The target was an ABC-type amino acid transport substrate-binding protein from Actinomycetes.

Target sequence: MRGLTGVAAAVLLLVTSCGWPRDAAGTLENVRDGVLRAGVTENPPWTVLPDDGEPSGAEPELVRRLADRLGARVEWHPGAESTLMPALKERTLDLVVGGLDATAPWTADASLTRPYLSTDEGDRVWAVPPGENGWQVEVEEFLLTLPDEELARLLEAS

Starting binder: GFRERAKELMEKYPGDEELEMDYENFLAFAEENPDLSEEELDEIFKDDLEFIEKKAELWYRKKR

All structures and binding outcomes here were predicted from models of the complex, not measured.

The first variant was Asn25→Glu + Asp48→Gln, in binder helices 2 and 3. The starting design had no reliable pose, so neither old residue had assignable contacts. The edited binder was predicted to bind far more tightly and became the incumbent. Glu25 packed on target Cys18 and formed a salt bridge with target Arg22. Gln48 lay against target Trp20 and Arg22 and hydrogen-bonded to target Asp23 and Asn133. Removing a negative charge near that aspartate plausibly helped, though the edits were not separated.

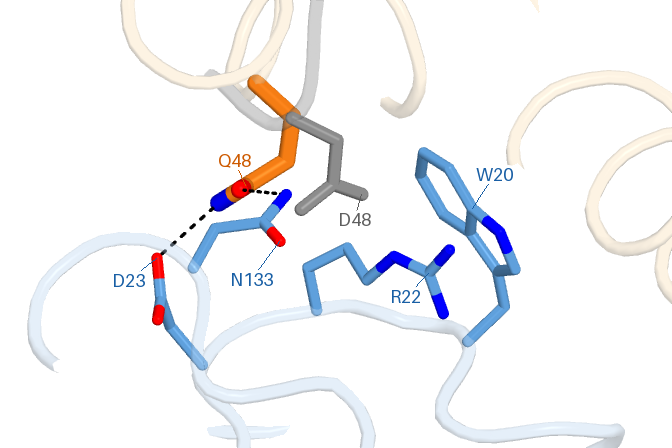
Asp48→Gln by target Trp20, Arg22, Asp23 and Asn133, with the old side chain gray, the new one orange and target residues blue. These views use one predicted model apiece and draw its polar contacts as dashes; only those that persist from model to model count as bonds in the text.

In Asp22→Tyr + Lys55→His, the old aspartate had bonded to the backbone of target Trp20 and paired with target Arg22. Lys55, in helix 3, had hydrogen-bonded to target Asn133 and packed on Gln136 and Val137. With these edits, the model suggested, binding would be severely compromised. No dependable pose remained. Losing the acid, shortening the basic side chain, or both could have been responsible.

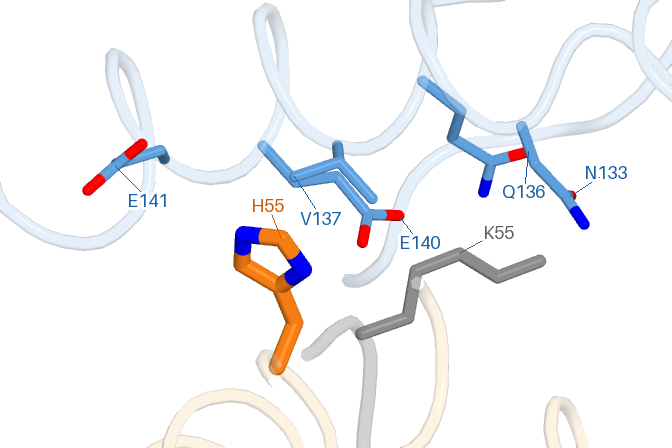
Lys55→His overlaid on the earlier pose, with target Asn133, Gln136, Val137, Glu140 and Glu141.

Phe29→Arg + Leu58→Met replaced a helix 2 ring resting on target Val15, Trp20 and Pro21, and a helix 3 leucine against target Glu140 and Glu141. Predicted binding afterward was much weaker. Arg29 still touched Trp20 and bonded to the target's Gly19 backbone, but sat near the like charge of target Arg91. Met58 packed on Val137 and Glu141. The pose shifted, and both salt bridges to target Arg22 broke. A charge probably suited the nonpolar patch poorly.

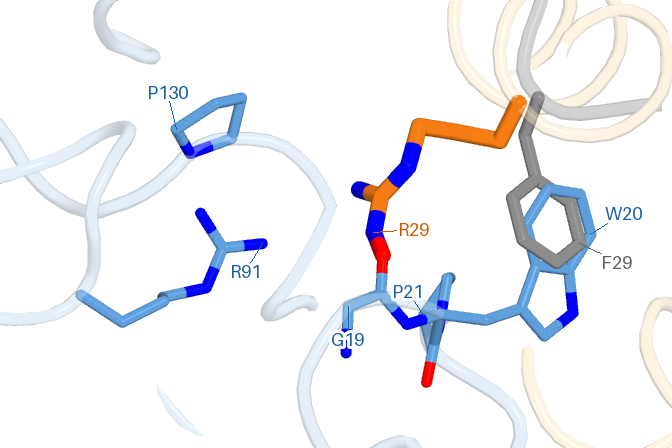
Phe29→Arg with target Gly19, Trp20, Pro21, Arg91 and Pro130.

Glu25→Gln + Glu40→Asp altered the binder's contact with target Cys18 and Arg22, along with a helix 3 residue that grazed target Val7. The pair appeared to impair modelled binding. Gln25 packed on target Trp20 instead, and Asp40 made no lasting contact. Binder Asp22 also lost its salt bridge, and binder Glu32 left target Val15 and Ser17. The likeliest cause was that a neutral amide could not replace the charge pairing with Arg22.

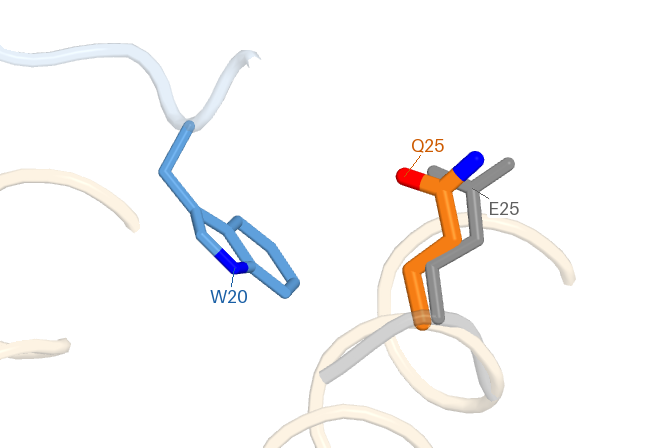
Glu25→Gln with target Trp20.

Glu43→Lys + Lys54→His changed two helix 3 residues, the first free of the target and the second packed on target Val137. The predicted direction of binding was downward. Lys43 stayed free and His54 still met Val137, but binder Glu18 lost a hydrogen bond to target Gln136, and binder Lys62 a salt bridge to target Asp148. Lysine may have better complemented nearby target Glu141.

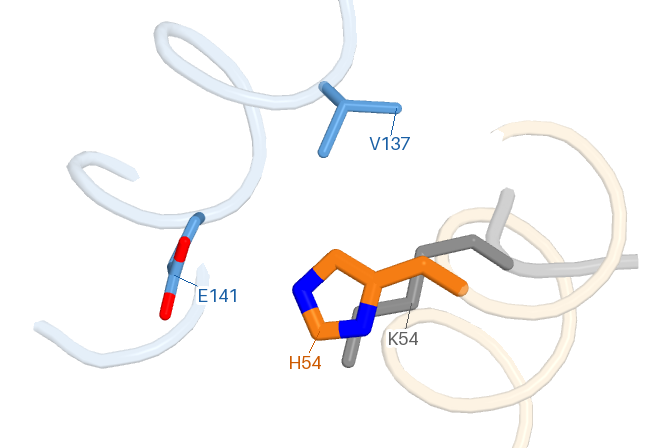
Lys54→His with target Val137 and Glu141.

Phe45→His + Phe51→Tyr edited two rings on helix 3, one against target Trp20 and the other against target Asn133, Gly134 and Val137. This binder was expected to hold the target more loosely. Tyr51 kept all three partners, whereas His45 only brushed Trp20, suggesting that the smaller, more polar ring covered the tryptophan poorly. The binder's Glu18–Gln136, Asp22–Arg22 and Glu25–Cys18 contacts with the target also disappeared.

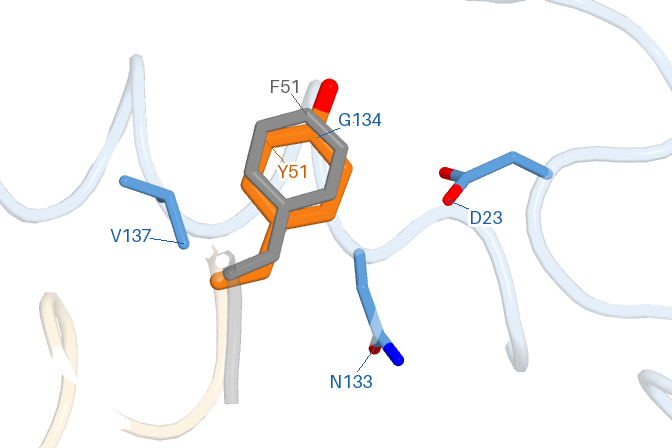
Phe51→Tyr with target Asp23, Asn133, Gly134 and Val137.

Phe2→Trp + Tyr23→Ile involved positions in binder helices 1 and 2 that made no consistent target contact. The model indicated that binding would be improved, and this variant became the incumbent. Neither new residue engaged the target, and the same three contacts vanished as in the previous variant, so they were evidently dispensable. The contacts did not explain the gain.

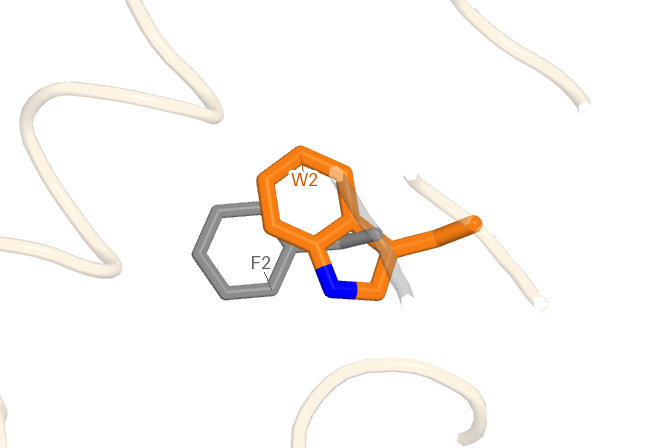
Phe2→Trp, with no target residue near enough to be drawn.

In Phe26→Tyr + Glu43→Val, the helix 2 phenylalanine had packed on target Trp20, while the glutamate had no regular partner. Computed binding after the edits was weaker. Tyr26 stayed on Trp20, and Val43 gained a contact with target Ala8. Possibly the hydroxyl was awkward there, or valine was less favorable in the helix, but the contacts offered no clear cause.

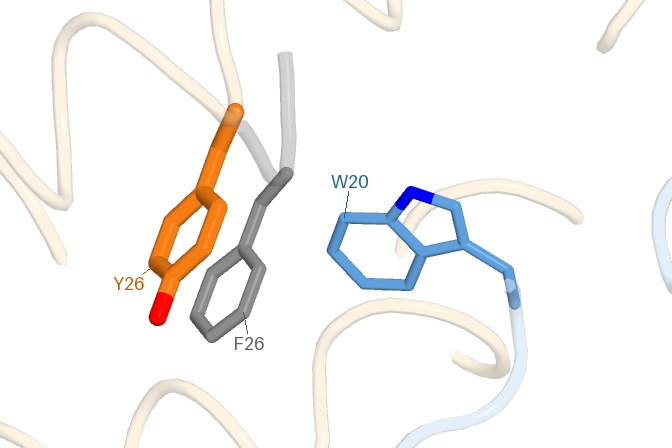
Phe26→Tyr with target Trp20.

Glu24→Asn + Lys55→Arg combined a noncontacting helix 2 position with the lysine then lying on target Gln136 and Val137. The edits appeared to improve predicted binding, giving a new incumbent. Asn24 remained off the interface. Arg55 kept both contacts and added packing and a salt bridge with target Glu140. Its longer reach probably outweighed the nearby positive charge of target Arg114, as well as the loss of binder Glu18's salt bridge to Arg114 and binder Leu58's contact with Glu140.

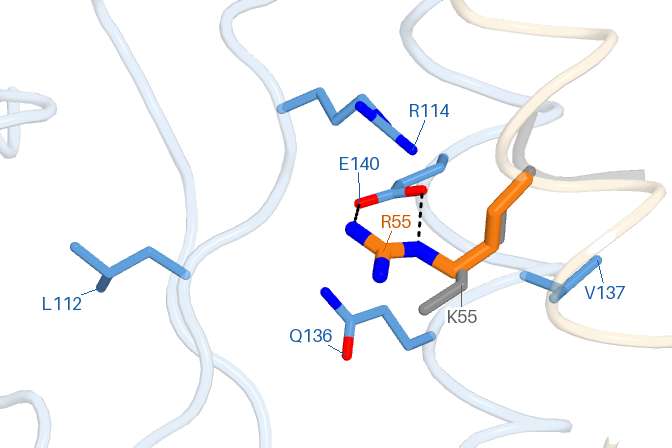
Lys55→Arg with target Leu112, Arg114, Gln136, Val137 and Glu140.

Met21→Lys + Asp35→Glu changed a helix 2 residue and a loop residue, neither in sustained contact with the target. Modelled binding moved in no clear direction, and the incumbent stayed. The replacements made no lasting contacts either, which probably explained the tolerance.

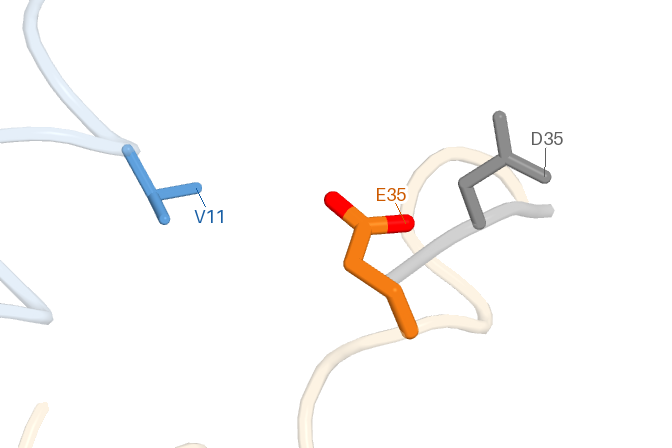
Asp35→Glu with target Val11.

Phe51→Ser + Trp59→Phe shrank the ring against target Asn133, Gly134 and Val137, and the helix 3 ring against target Arg114 and Pro115. This binder was predicted to bind more loosely. Phe59 retained both partners, but Ser51 scarcely reached Asn133 and Val137. Lost packing at position 51 seemed the likelier cause.

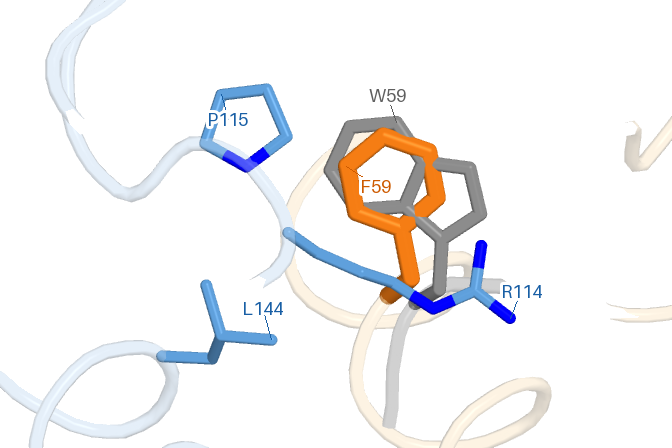
Trp59→Phe with target Arg114, Pro115 and Leu144.

Glu20→Gln + Glu32→Ala removed two acids from binder helix 2, the first without a steady partner and the second just touching target Ser17. By the model, binding would be essentially unaffected, so the edits were not kept. Neither new residue held a contact, suggesting that the touch on Ser17 had been worth little.

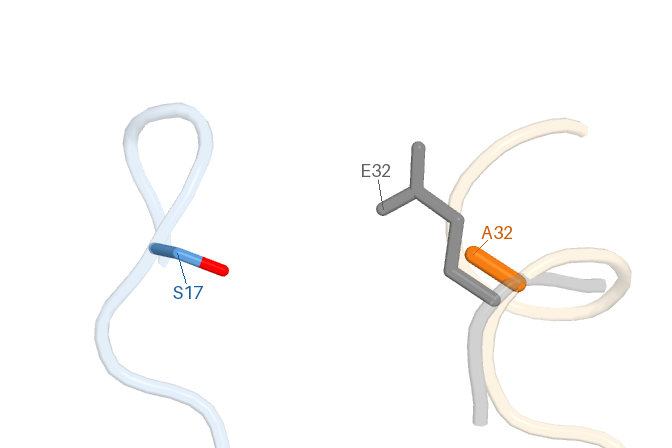
Glu32→Ala with target Ser17.

Phe45→Ile + Arg55→Ile replaced a ring on target Trp20 and the arginine spanning target Gln136, Val137 and Glu140. Predicted binding afterward was far weaker. Ile45 lost the target, while Ile55 packed on Arg114, Val137 and Glu140 with no salt bridge. The pose shifted, parting binder Phe26 and Phe29 from Trp20 and binder Glu25 from target Arg22. New contacts with target Gln136 and Leu144 did not compensate, probably because two anchors had gone at once.

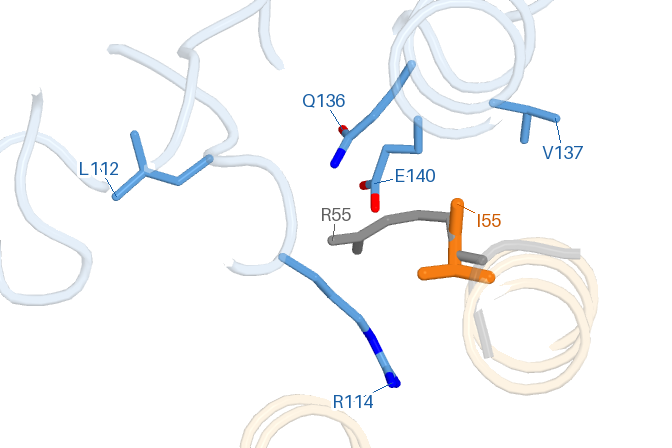
Arg55→Ile with target Leu112, Arg114, Gln136, Val137 and Glu140.

Phe51→Tyr + Trp59→Tyr returned to the rings on target Asn133, Gly134 and Val137 and on target Arg114 and Pro115. The edits appeared to have little effect on computed binding and were not carried forward. Both tyrosines kept every partner, so these sites seemed to accept more than one aromatic. This also pointed to His45 as the problem when Tyr51 was tried earlier, although on a different incumbent.

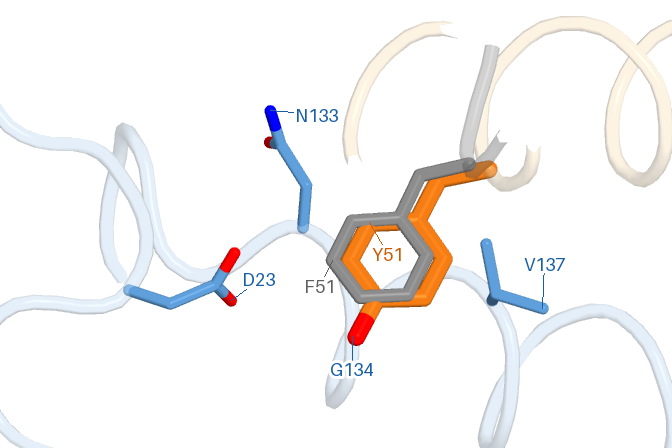
Phe51→Tyr with target Asp23, Asn133, Gly134 and Val137.

Glu32→Ala + Asp47→Glu paired the glutamate that skimmed target Ser17 with a noncontacting helix 3 aspartate. Predicted binding showed no real movement, and the incumbent stood. Neither replacement engaged the target, again suggesting that Glu32 was expendable.

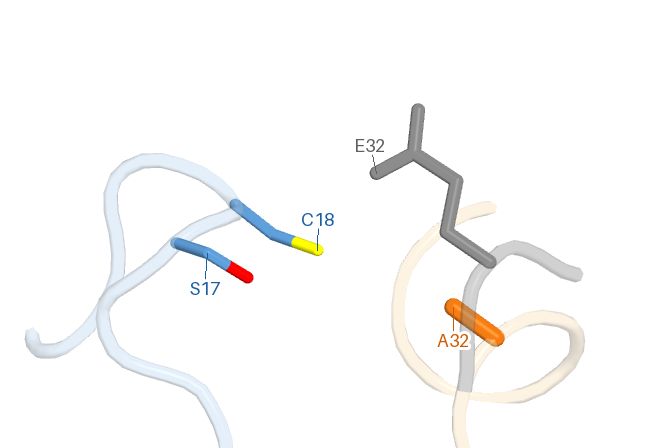
Glu32→Ala with target Ser17 and Cys18.

Glu25→Lys + Arg55→His edited the binder's salt-bridge partners for target Arg22 and Glu140. This binder was predicted to bind far more loosely, and no reliable pose emerged. Lys25 would have faced a like charge, and a short, mostly neutral histidine would have been a poor partner for Glu140. Both variants containing His55 lost their pose, though each carried a second edit.

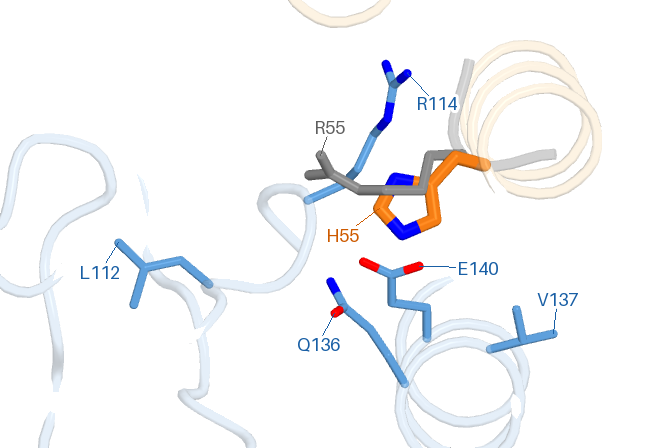
Arg55→His overlaid on the earlier pose, with target Leu112, Arg114, Gln136, Val137 and Glu140.

The best design carried Phe2→Trp + Tyr23→Ile + Glu24→Asn + Asn25→Glu + Asp48→Gln + Lys55→Arg. It had a confidently modelled interface and was predicted to bind far better than the start.

Final binder: GWRERAKELMEKYPGDEELEMDINEFLAFAEENPDLSEEELDEIFKDQLEFIEKRAELWYRKKR

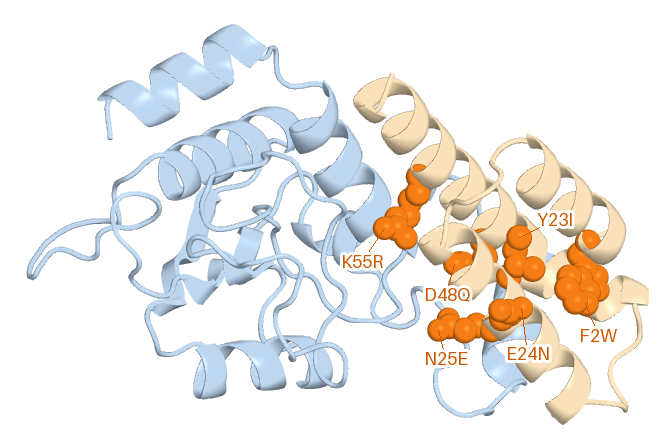
The final complex, with the target pale blue, the binder pale orange and side chains differing from the start as orange spheres.

The predictions favored a binder that surrounded target Trp20 with nonpolar side chains: Phe26, Phe29, Ile44 and Phe45. Beside that cluster, they favored an acid at binder position 25 for target Arg22, and a neutral amide at 48 to bridge target Asp23 and Asn133. Along the target helix, the preferred binder residues were phenylalanine or tyrosine at 51 over Gly134 and Val137, Lys54 for Glu141, and Arg55 for Glu140. An aromatic at 59 covered target Arg114 and Pro115, while salt bridges from binder Asp16 to Arg114 and Lys62 to Asp148 were present but untested.

Because edits came in pairs, the cautions were inferences. The predictions argued against replacing the phenylalanines around Trp20, neutralizing or reversing the charge at 25, shrinking 51 to serine, and giving up the long basic side chains at 54 and 55. Binder positions 20, 21, 32, 35 and 47 tolerated the edits tried.